Mutating a minibinder against a bacterial lactoylglutathione lyase

The surface this binder covered was a stretch of beta strands and adjoining loops on a bacterial lactoylglutathione lyase, with hydrophobic, aromatic and charged side chains exposed. The binder, a helical protein of 78 residues, lay against it with its second and third helices.

Target sequence: MPSPLNYDGGLTIAFDVADLKRSIAWYRDVLGFNLLYQVDEIGWAELATEAGSRVNVGLSQVEKPRTGAGPVPTFGVKDIAKSRAMLEAKKVKFDGATREYPGMVKLATFFDPDGHALMLFEDLQKQ

Starting binder: GPMALAREIRQLALKGQVPPYIRYQFAMLVRAGLRALQNAGEQLAEVRRQFYANLKQFKRELRADIRRRRAANGEDDD

Predicted starting complex, target first:
Amino acid sequence: MPSPLNYDGGLTIAFDVADLKRSIAWYRDVLGFNLLYQVDEIGWAELATEAGSRVNVGLSQVEKPRTGAGPVPTFGVKDIAKSRAMLEAKKVKFDGATREYPGMVKLATFFDPDGHALMLFEDLQKQ
Amino acid sequence: GPMALAREIRQLALKGQVPPYIRYQFAMLVRAGLRALQNAGEQLAEVRRQFYANLKQFKRELRADIRRRRAANGEDDD
């Protein structure tokens, strides 16, 4: 059934960042996202995620980004231990050990250069 | 159960004792547990036992996290 708003499948989640160039490089090189476009006049960039078609991250440059209380993008991965090891090799900071809940889920929280929290999860159930 | 732990987590976050995103970690565990219960079939009793064990583990980890954050801030750990 169509939704009430006739969604077209596009989603962009935007973050305030202190240094646009730094954040573009981080999301591209650390998380593997692809830069779609950049508008320097307004300090904006948008990157396509590897998480799905037309699921994007926006980056908005501001002097003092707010962190700690906003949305936490949470990405499903097939092997959280491998994904975490790859991120740690790139100096990504994690909040504690990967949390493991047998039969259900594994979770790990990490931070971008401005301190925005993101999570990885591994679903331990078969579909 | 999950409701009582959810309320405890909210209060700890409001007091600044854990980061607000701890609620999202708990929500993800609850989501996985409910899905496991829905898919359990003949294994319902075992999946329910595992879910309660996982909630108990989350609570232990929450207490340990609070101790680590207090130690990092120079406060006494009990």
């Amino acid at each position: 059934m169509p939704s009430p708003l006739n969604y077209d499948g596009g989603l962009t989640i935007a973050f305030d960042v202190a240094d646009l160039k730094r954040s573009i490089a981080w999301y591209r090189d650390v998380l593997g996202f692809n830069l779609l476009y950049q508008v320097d006049e307004i300090g904006w960039a948008e990157l396509a995620t590897e998480a799905g078609s037309r699921v994007n991250v926006g980056l908005s440059q501001v002097e003092k980004p707010r962190t700690g209380a906003g949305p936490v993008p949470t990405f499903g991965v097939k092997d959280i231990a491998k994904s975490r090891a790859m991120l740690e090799a790139k100096k990504v900071k994690f909040d504690g050990a990967t949390r493991e809940y047998p039969g259900m889920v594994k979770l790990a929280t990490f931070f971008d250069p401005d301190g925005h929290a993101l999570m990885l999860f591994e679903d331990l159930q078969k579909q | 159960g999950p409701m009582a732990l959810a309320r405890e987590i909210r209060q700890l976050a409001l007091k600044g004792q854990v980061p607000p995103y701890i609620r999202y970690q708990f929500a993800m565990l609850v989501r996985a547990g409910l899905r496991a219960l829905q898919n359990a079939g003949e294994q319902l009793a075992e999946v329910r036992r595992q879910f309660y064990a996982n909630l108990k583990q989350f609570k232990r980890e929450l207490r340990a996290d609070i101790r680590r954050r207090r130690a990092a801030n120079g406060e006494d750990d009990d």

All structures and outcomes here were computed, not measured, with each change judged by how a model scored the predicted interface. Every candidate was built on the baseline, the best design up to that point. Mutated positions always refer to the binder.

The first candidate changed P to N at position 20 and Q to E at position 25, both in helix 2. P20 had only grazed target G68, while Q25 hydrogen bonded to target R99 and T109. The modelled interface improved, and both mutations entered the baseline. N20 rested against target A69 and hydrogen bonded to the backbone of G70, which proline's side chain cannot do. E25 kept the bond to target T109, touched M119 and formed a salt bridge with R99, despite lying near the negative D95. Either new polar interaction could have helped.

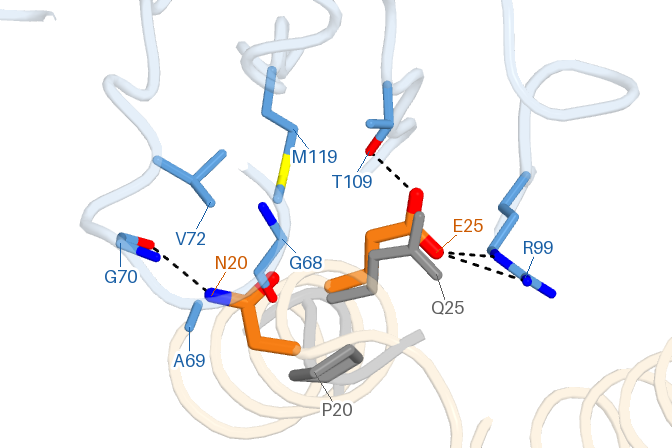
P to N at position 20 and Q to E at position 25, with old side chains in gray, new ones in orange, and target residues including G70, R99 and T109 in blue. Here and below, any dashes link polar atoms that lie close in one sampled model; the text follows the consensus of the predictions, so the two can differ.

Next came M to F at position 28, L to A at position 29 and F to K at position 58. In helix 2, M28 had nestled against target L107 and F121, and L29 against Y101. From helix 3, F58 leaned on target R99 and Y101. This candidate ranked far lower, and the model could not place it reliably. A rigid ring, a shortened side chain and a new charge could each have disturbed the hydrophobic packing.

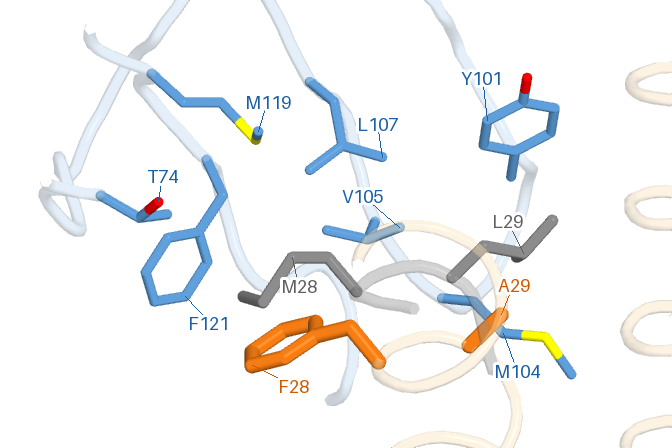
M to F at position 28 and L to A at position 29, overlaid on the earlier pose near target Y101, L107 and F121.

Another candidate combined N to V at position 20 with N to L at position 54, in helix 3. Both asparagines had hydrogen bonded to the target backbone, at G70 and P102 respectively, while touching target A69 and Y101. It was predicted to bind much worse. The binder adopted a different pose, with V20 just brushing target D16 and L54 making no consistent contact. Neither new side chain can hydrogen bond, so the binder may have lost anchors that set its position.

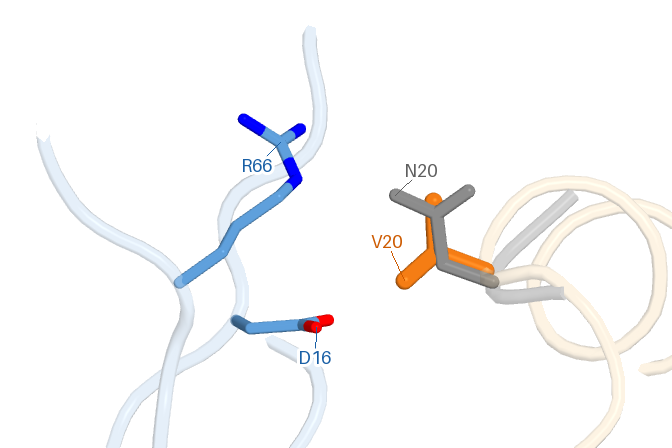
N to V at position 20 near target D16 and R66, with the old binder overlaid on the new pose.

G to M at position 33 was then paired with Q to I at position 50. G33, in helix 2, had skimmed target M104, and Q50, in helix 3, lay against target P102 and M104. The modelled interface deteriorated sharply, leaving no dependable pose. Methionine may have needed room that glycine had left free, or branched isoleucine may have fitted poorly against the target.

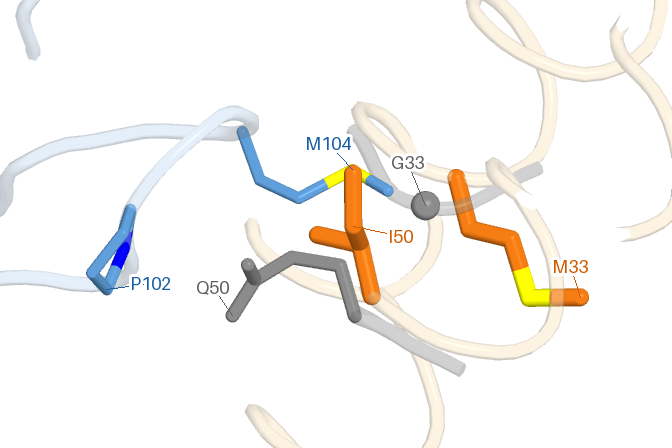
G to M at position 33 and Q to I at position 50 beside target P102 and M104.

The fifth candidate changed E back to Q at position 25, along with Q to N at position 43. E25 had held the salt bridge to target R99, while Q43 sat in a loop without lasting target contact. The ranking was essentially unchanged, so the baseline stayed. Q25 hydrogen bonded to target R99 and T109 and still touched M119, and binder D65 picked up a salt bridge to target R99. A charge at position 25 thus seemed dispensable, hinting that N20 mattered more in the earlier gain.

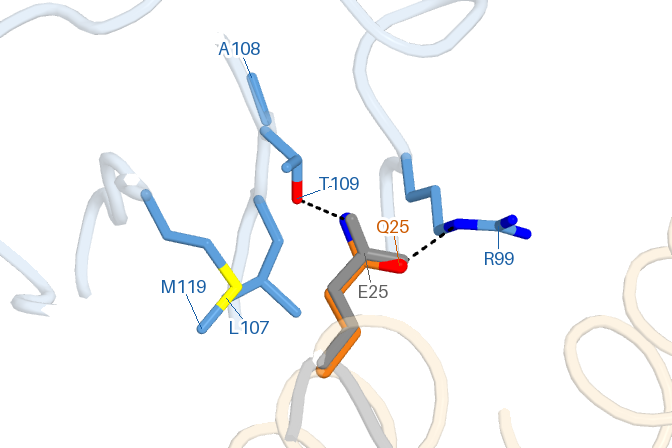
E to Q at position 25 among target R99, T109 and M119.

The following candidate carried N to H at position 20, N to I at position 54 and R to K at position 69. The asparagines had supplied the backbone bonds to target G70 and P102, and R69, in helix 3, formed a salt bridge with target D95. It was far inferior by the score and had no trustworthy pose. Since lysine preserves the positive charge, replacing both asparagines again looked the likelier cause.

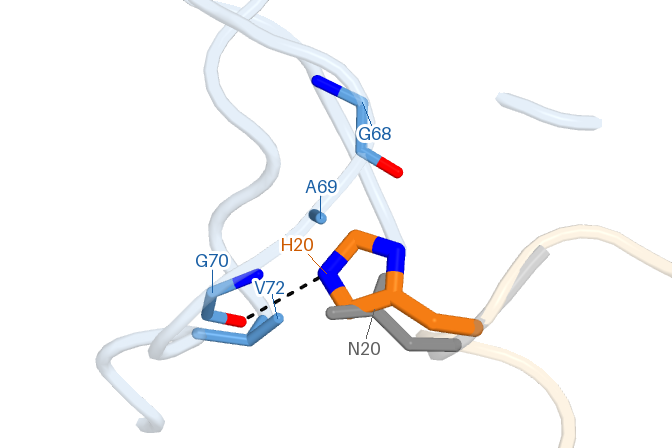
N to H at position 20 beside target G68, A69, G70 and V72.

Then came N to R at position 20, E to H at position 25 and F to M at position 58. N20 had bonded to the target loop at G70, E25 to target R99 and T109, and F58 had rested on target R99 and Y101. Predicted binding was much worse. With the binder's placement uncertain, no contacts could explain this, though the bulkier residues at 20 and 25 may have been unable to reproduce the old hydrogen bonds.

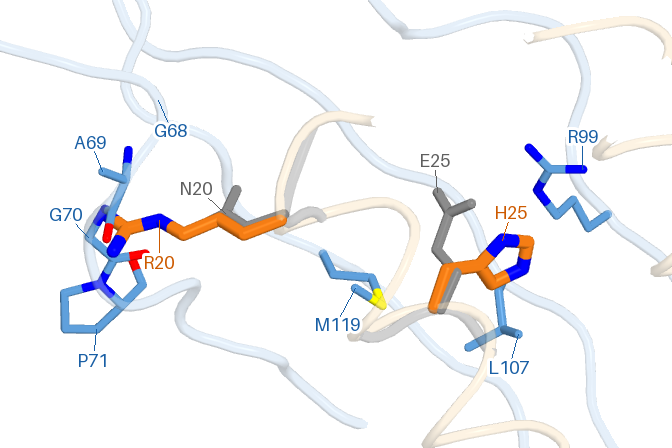
N to R at position 20 and E to H at position 25, overlaid on the earlier pose near target G70, R99 and M119.

The eighth candidate brought together E to Q at position 25, A to Y at position 36 and F to L at position 51. E25 had paired with target R99. A36 in helix 2 and F51 in helix 3 both touched target M104, and A36 also made a backbone hydrogen bond to target Q125. It ranked well below the baseline, with no clear pose. Glutamine at 25 had already been tolerated, which pointed to crowding by tyrosine or looser packing by leucine around target M104.

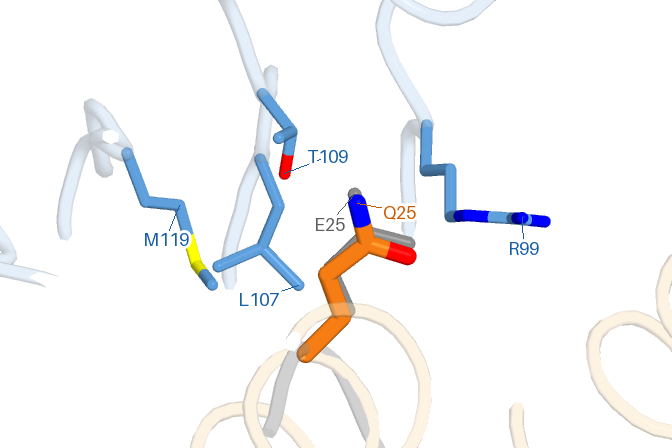
E to Q at position 25, overlaid on the earlier pose near target R99, L107, T109 and M119.

The next mutations were L to E at position 12, in helix 1, and R to E at positions 48 and 49, in helix 3. None of these residues had been in steady contact with the target. The candidate was superior by the score and became the baseline. The glutamates made no steady contact either, so contacts did not explain the gain. The marked reduction in the binder's positive charge was one possible cause.

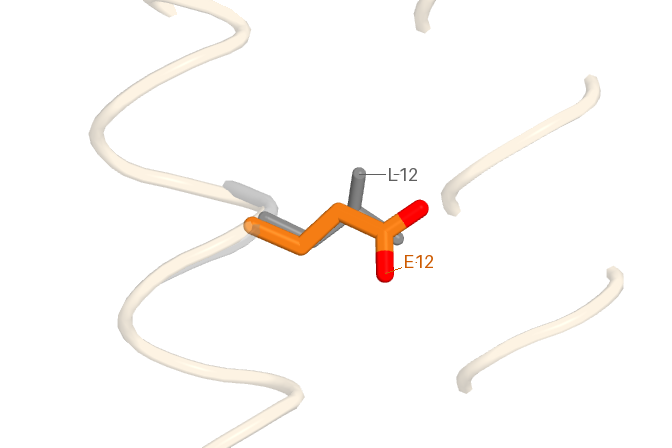
L to E at position 12, with no target residue near enough to draw.

On that baseline, F to M at position 58 was tried with R to E at position 69. F58 had lain against target R99 and Y101, and R69 had paired with target D95. The modelled interface deteriorated. M58 reached only target Y101, and E69 had no stable partner. Elsewhere, binder L29 met target M104 and binder D65 bridged to target R99, but binder R68 also approached that positive residue. Losing the ring, the original salt bridge or both probably outweighed the additions.

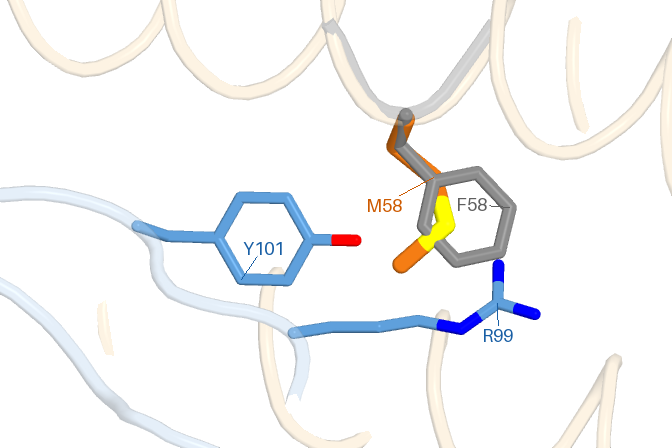
F to M at position 58 beside target R99 and Y101.

Y to A at position 21 came next, with L to F at position 29. Y21, in helix 2, had hydrogen bonded to target D95 and fitted against D95, T109, F111 and A117, while L29 touched target Y101. The result was far inferior by the score, and no reliable pose emerged. Alanine can replace neither tyrosine's broad ring nor its hydroxyl, making it a plausible cause, although the phenylalanine could have contributed.

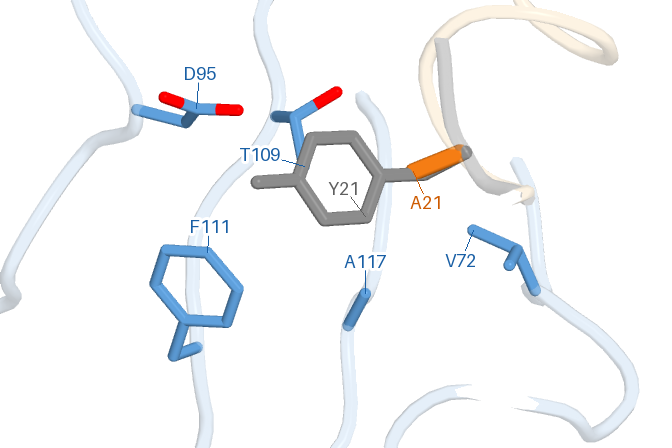
Y to A at position 21 among target D95, T109, F111 and A117.

The twelfth candidate altered helix 3 with V to S at position 47, F to M at position 51 and E to Y at position 61. F51 had pressed on target M104, which V47 scarcely reached. E61 had formed a salt bridge with target R99 while touching and hydrogen bonding to Y101. This design was predicted to bind far worse and could not be placed with confidence. Tyrosine lacks the charge for that bridge, and packing around target M104 may also have suffered.

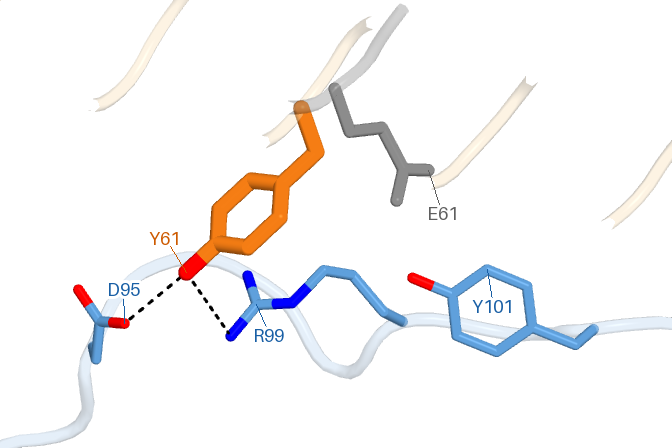
E to Y at position 61 near target D95, R99 and Y101.

Another candidate made R to K at position 7 and K to E at position 15, in helix 1, plus L to A at position 44, in helix 3. The original residues had no persistent target contacts. It ranked higher, and all three mutations joined the baseline. Their replacements also stayed out of the interface, leaving the gain unexplained by contacts. Once again, though, the binder had shed positive charge and a leucine.

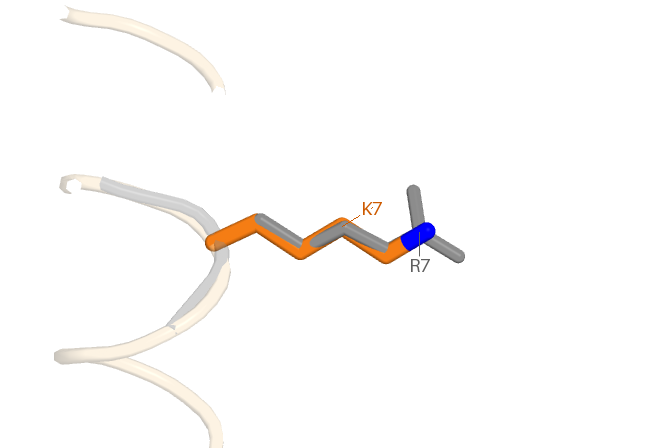
R to K at position 7, with no target residue close enough to appear.

I to V at position 22 was then combined with L to F at position 29, both in helix 2. I22 had lightly brushed target D95 and R99, and L29 now sat against target Y101 and V105. The candidate was inferior by the score. V22 grazed only target R99, while F29 kept the same neighbours as leucine. The ring may have added bulk without useful packing, but the contacts changed too little to settle the cause.

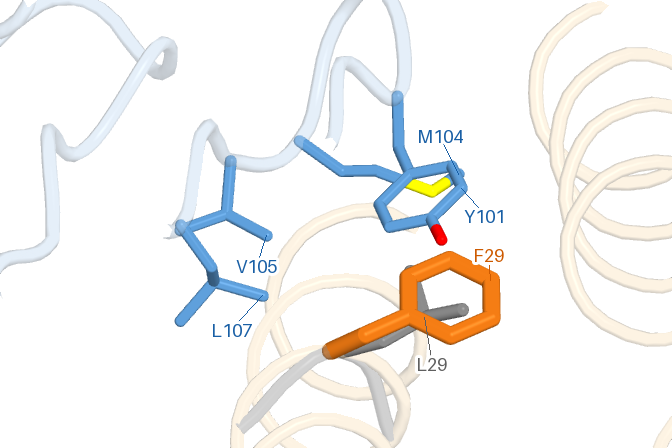
L to F at position 29 among target Y101, M104, V105 and L107.

The next set was R to M at position 31, A to R at position 36 and N to S at position 54. R31, in helix 2, had just reached target F121, and A36 touched target M104. N54 lay against target Y101 and M104 and bonded to the P102 backbone. The modelled interface deteriorated greatly. R36 bonded to the backbone of target G103 and contacted G103, M104 and Q125. However, M31 lost touch with the target, S54 retained only target Y101, and binder Q50 came away from target P102. Serine was perhaps too short to hold that loop, and the arginine's new contacts evidently did not rescue the design.

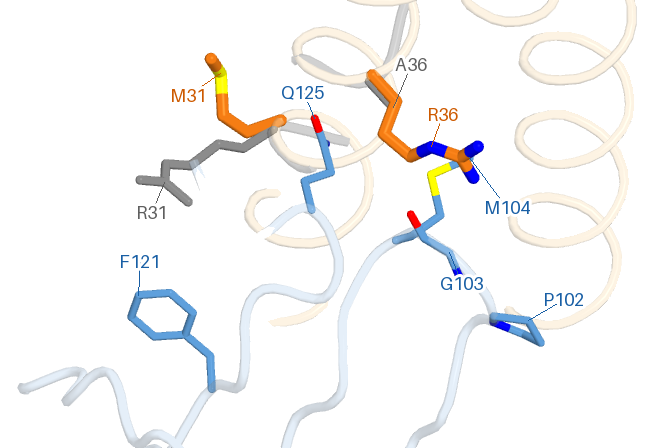
R to M at position 31 and A to R at position 36 near target G103, M104, F121 and Q125.

A further candidate changed L to I at position 29, R to K at position 35 and E to D at position 61. L29 had touched target Y101 and V105, R35 in helix 2 had paired with target D123, and E61 had engaged target R99 and Y101. It ranked far lower. Both salt bridges survived, and K35 also touched target Q125, but I29 traded target V105 for L107 and D61 no longer reached target Y101. Binder Q57 also lost its bond to the backbone of target E100. Length and shape apparently mattered even with every charge preserved.

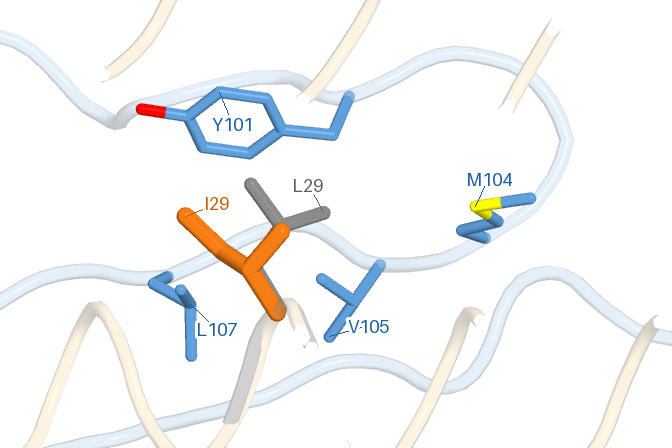
L to I at position 29 among target Y101, M104, V105 and L107.

The best design overall was the thirteenth candidate, which ranked far above the start and had a confidently predicted interface. It carried N20 and E25 at the interface, and K7, E12, E15, A44, E48 and E49 away from it.

Final binder: GPMALAKEIRQEALEGQVPNYIRYEFAMLVRAGLRALQNAGEQAAEVEEQFYANLKQFKRELRADIRRRRAANGEDDD

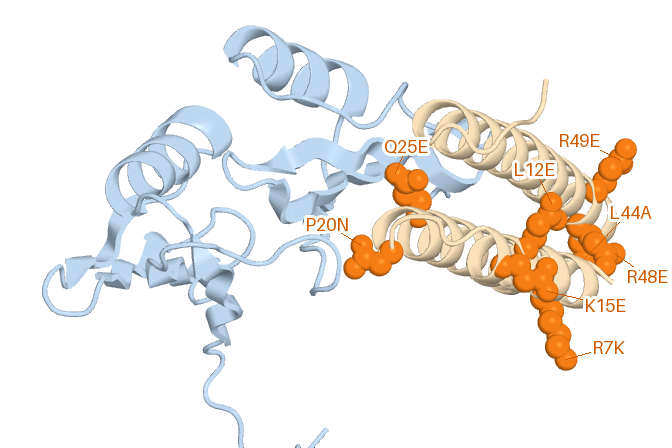
The final complex, with the target in pale blue, the binder in pale orange and side chains that differ from the start as orange spheres.

For this target, the predictions favored a closely fitted hydrophobic centre. Binder M28 lay on target T74, L107 and F121, binder L29 and F58 on target Y101, and binder A32, A36 and F51 around target M104. They also favored polar side chains with enough reach: asparagines at 20 and 54 for the target's loop backbones, tyrosine at 21 for target D95 and F111, glutamate or glutamine at 25 for target R99 and T109, arginine at 35 for target D123, and glutamate at 61 for target R99 and Y101.

Because mutations came in groups, these individual preferences remained inferences. Away from the interface, the predictions leaned toward less positive charge. Within it, they disfavored candidates that replaced the asparagines, removed aromatic rings, added bulk beside target M104 or reshaped the side chains around target Y101, even conservatively.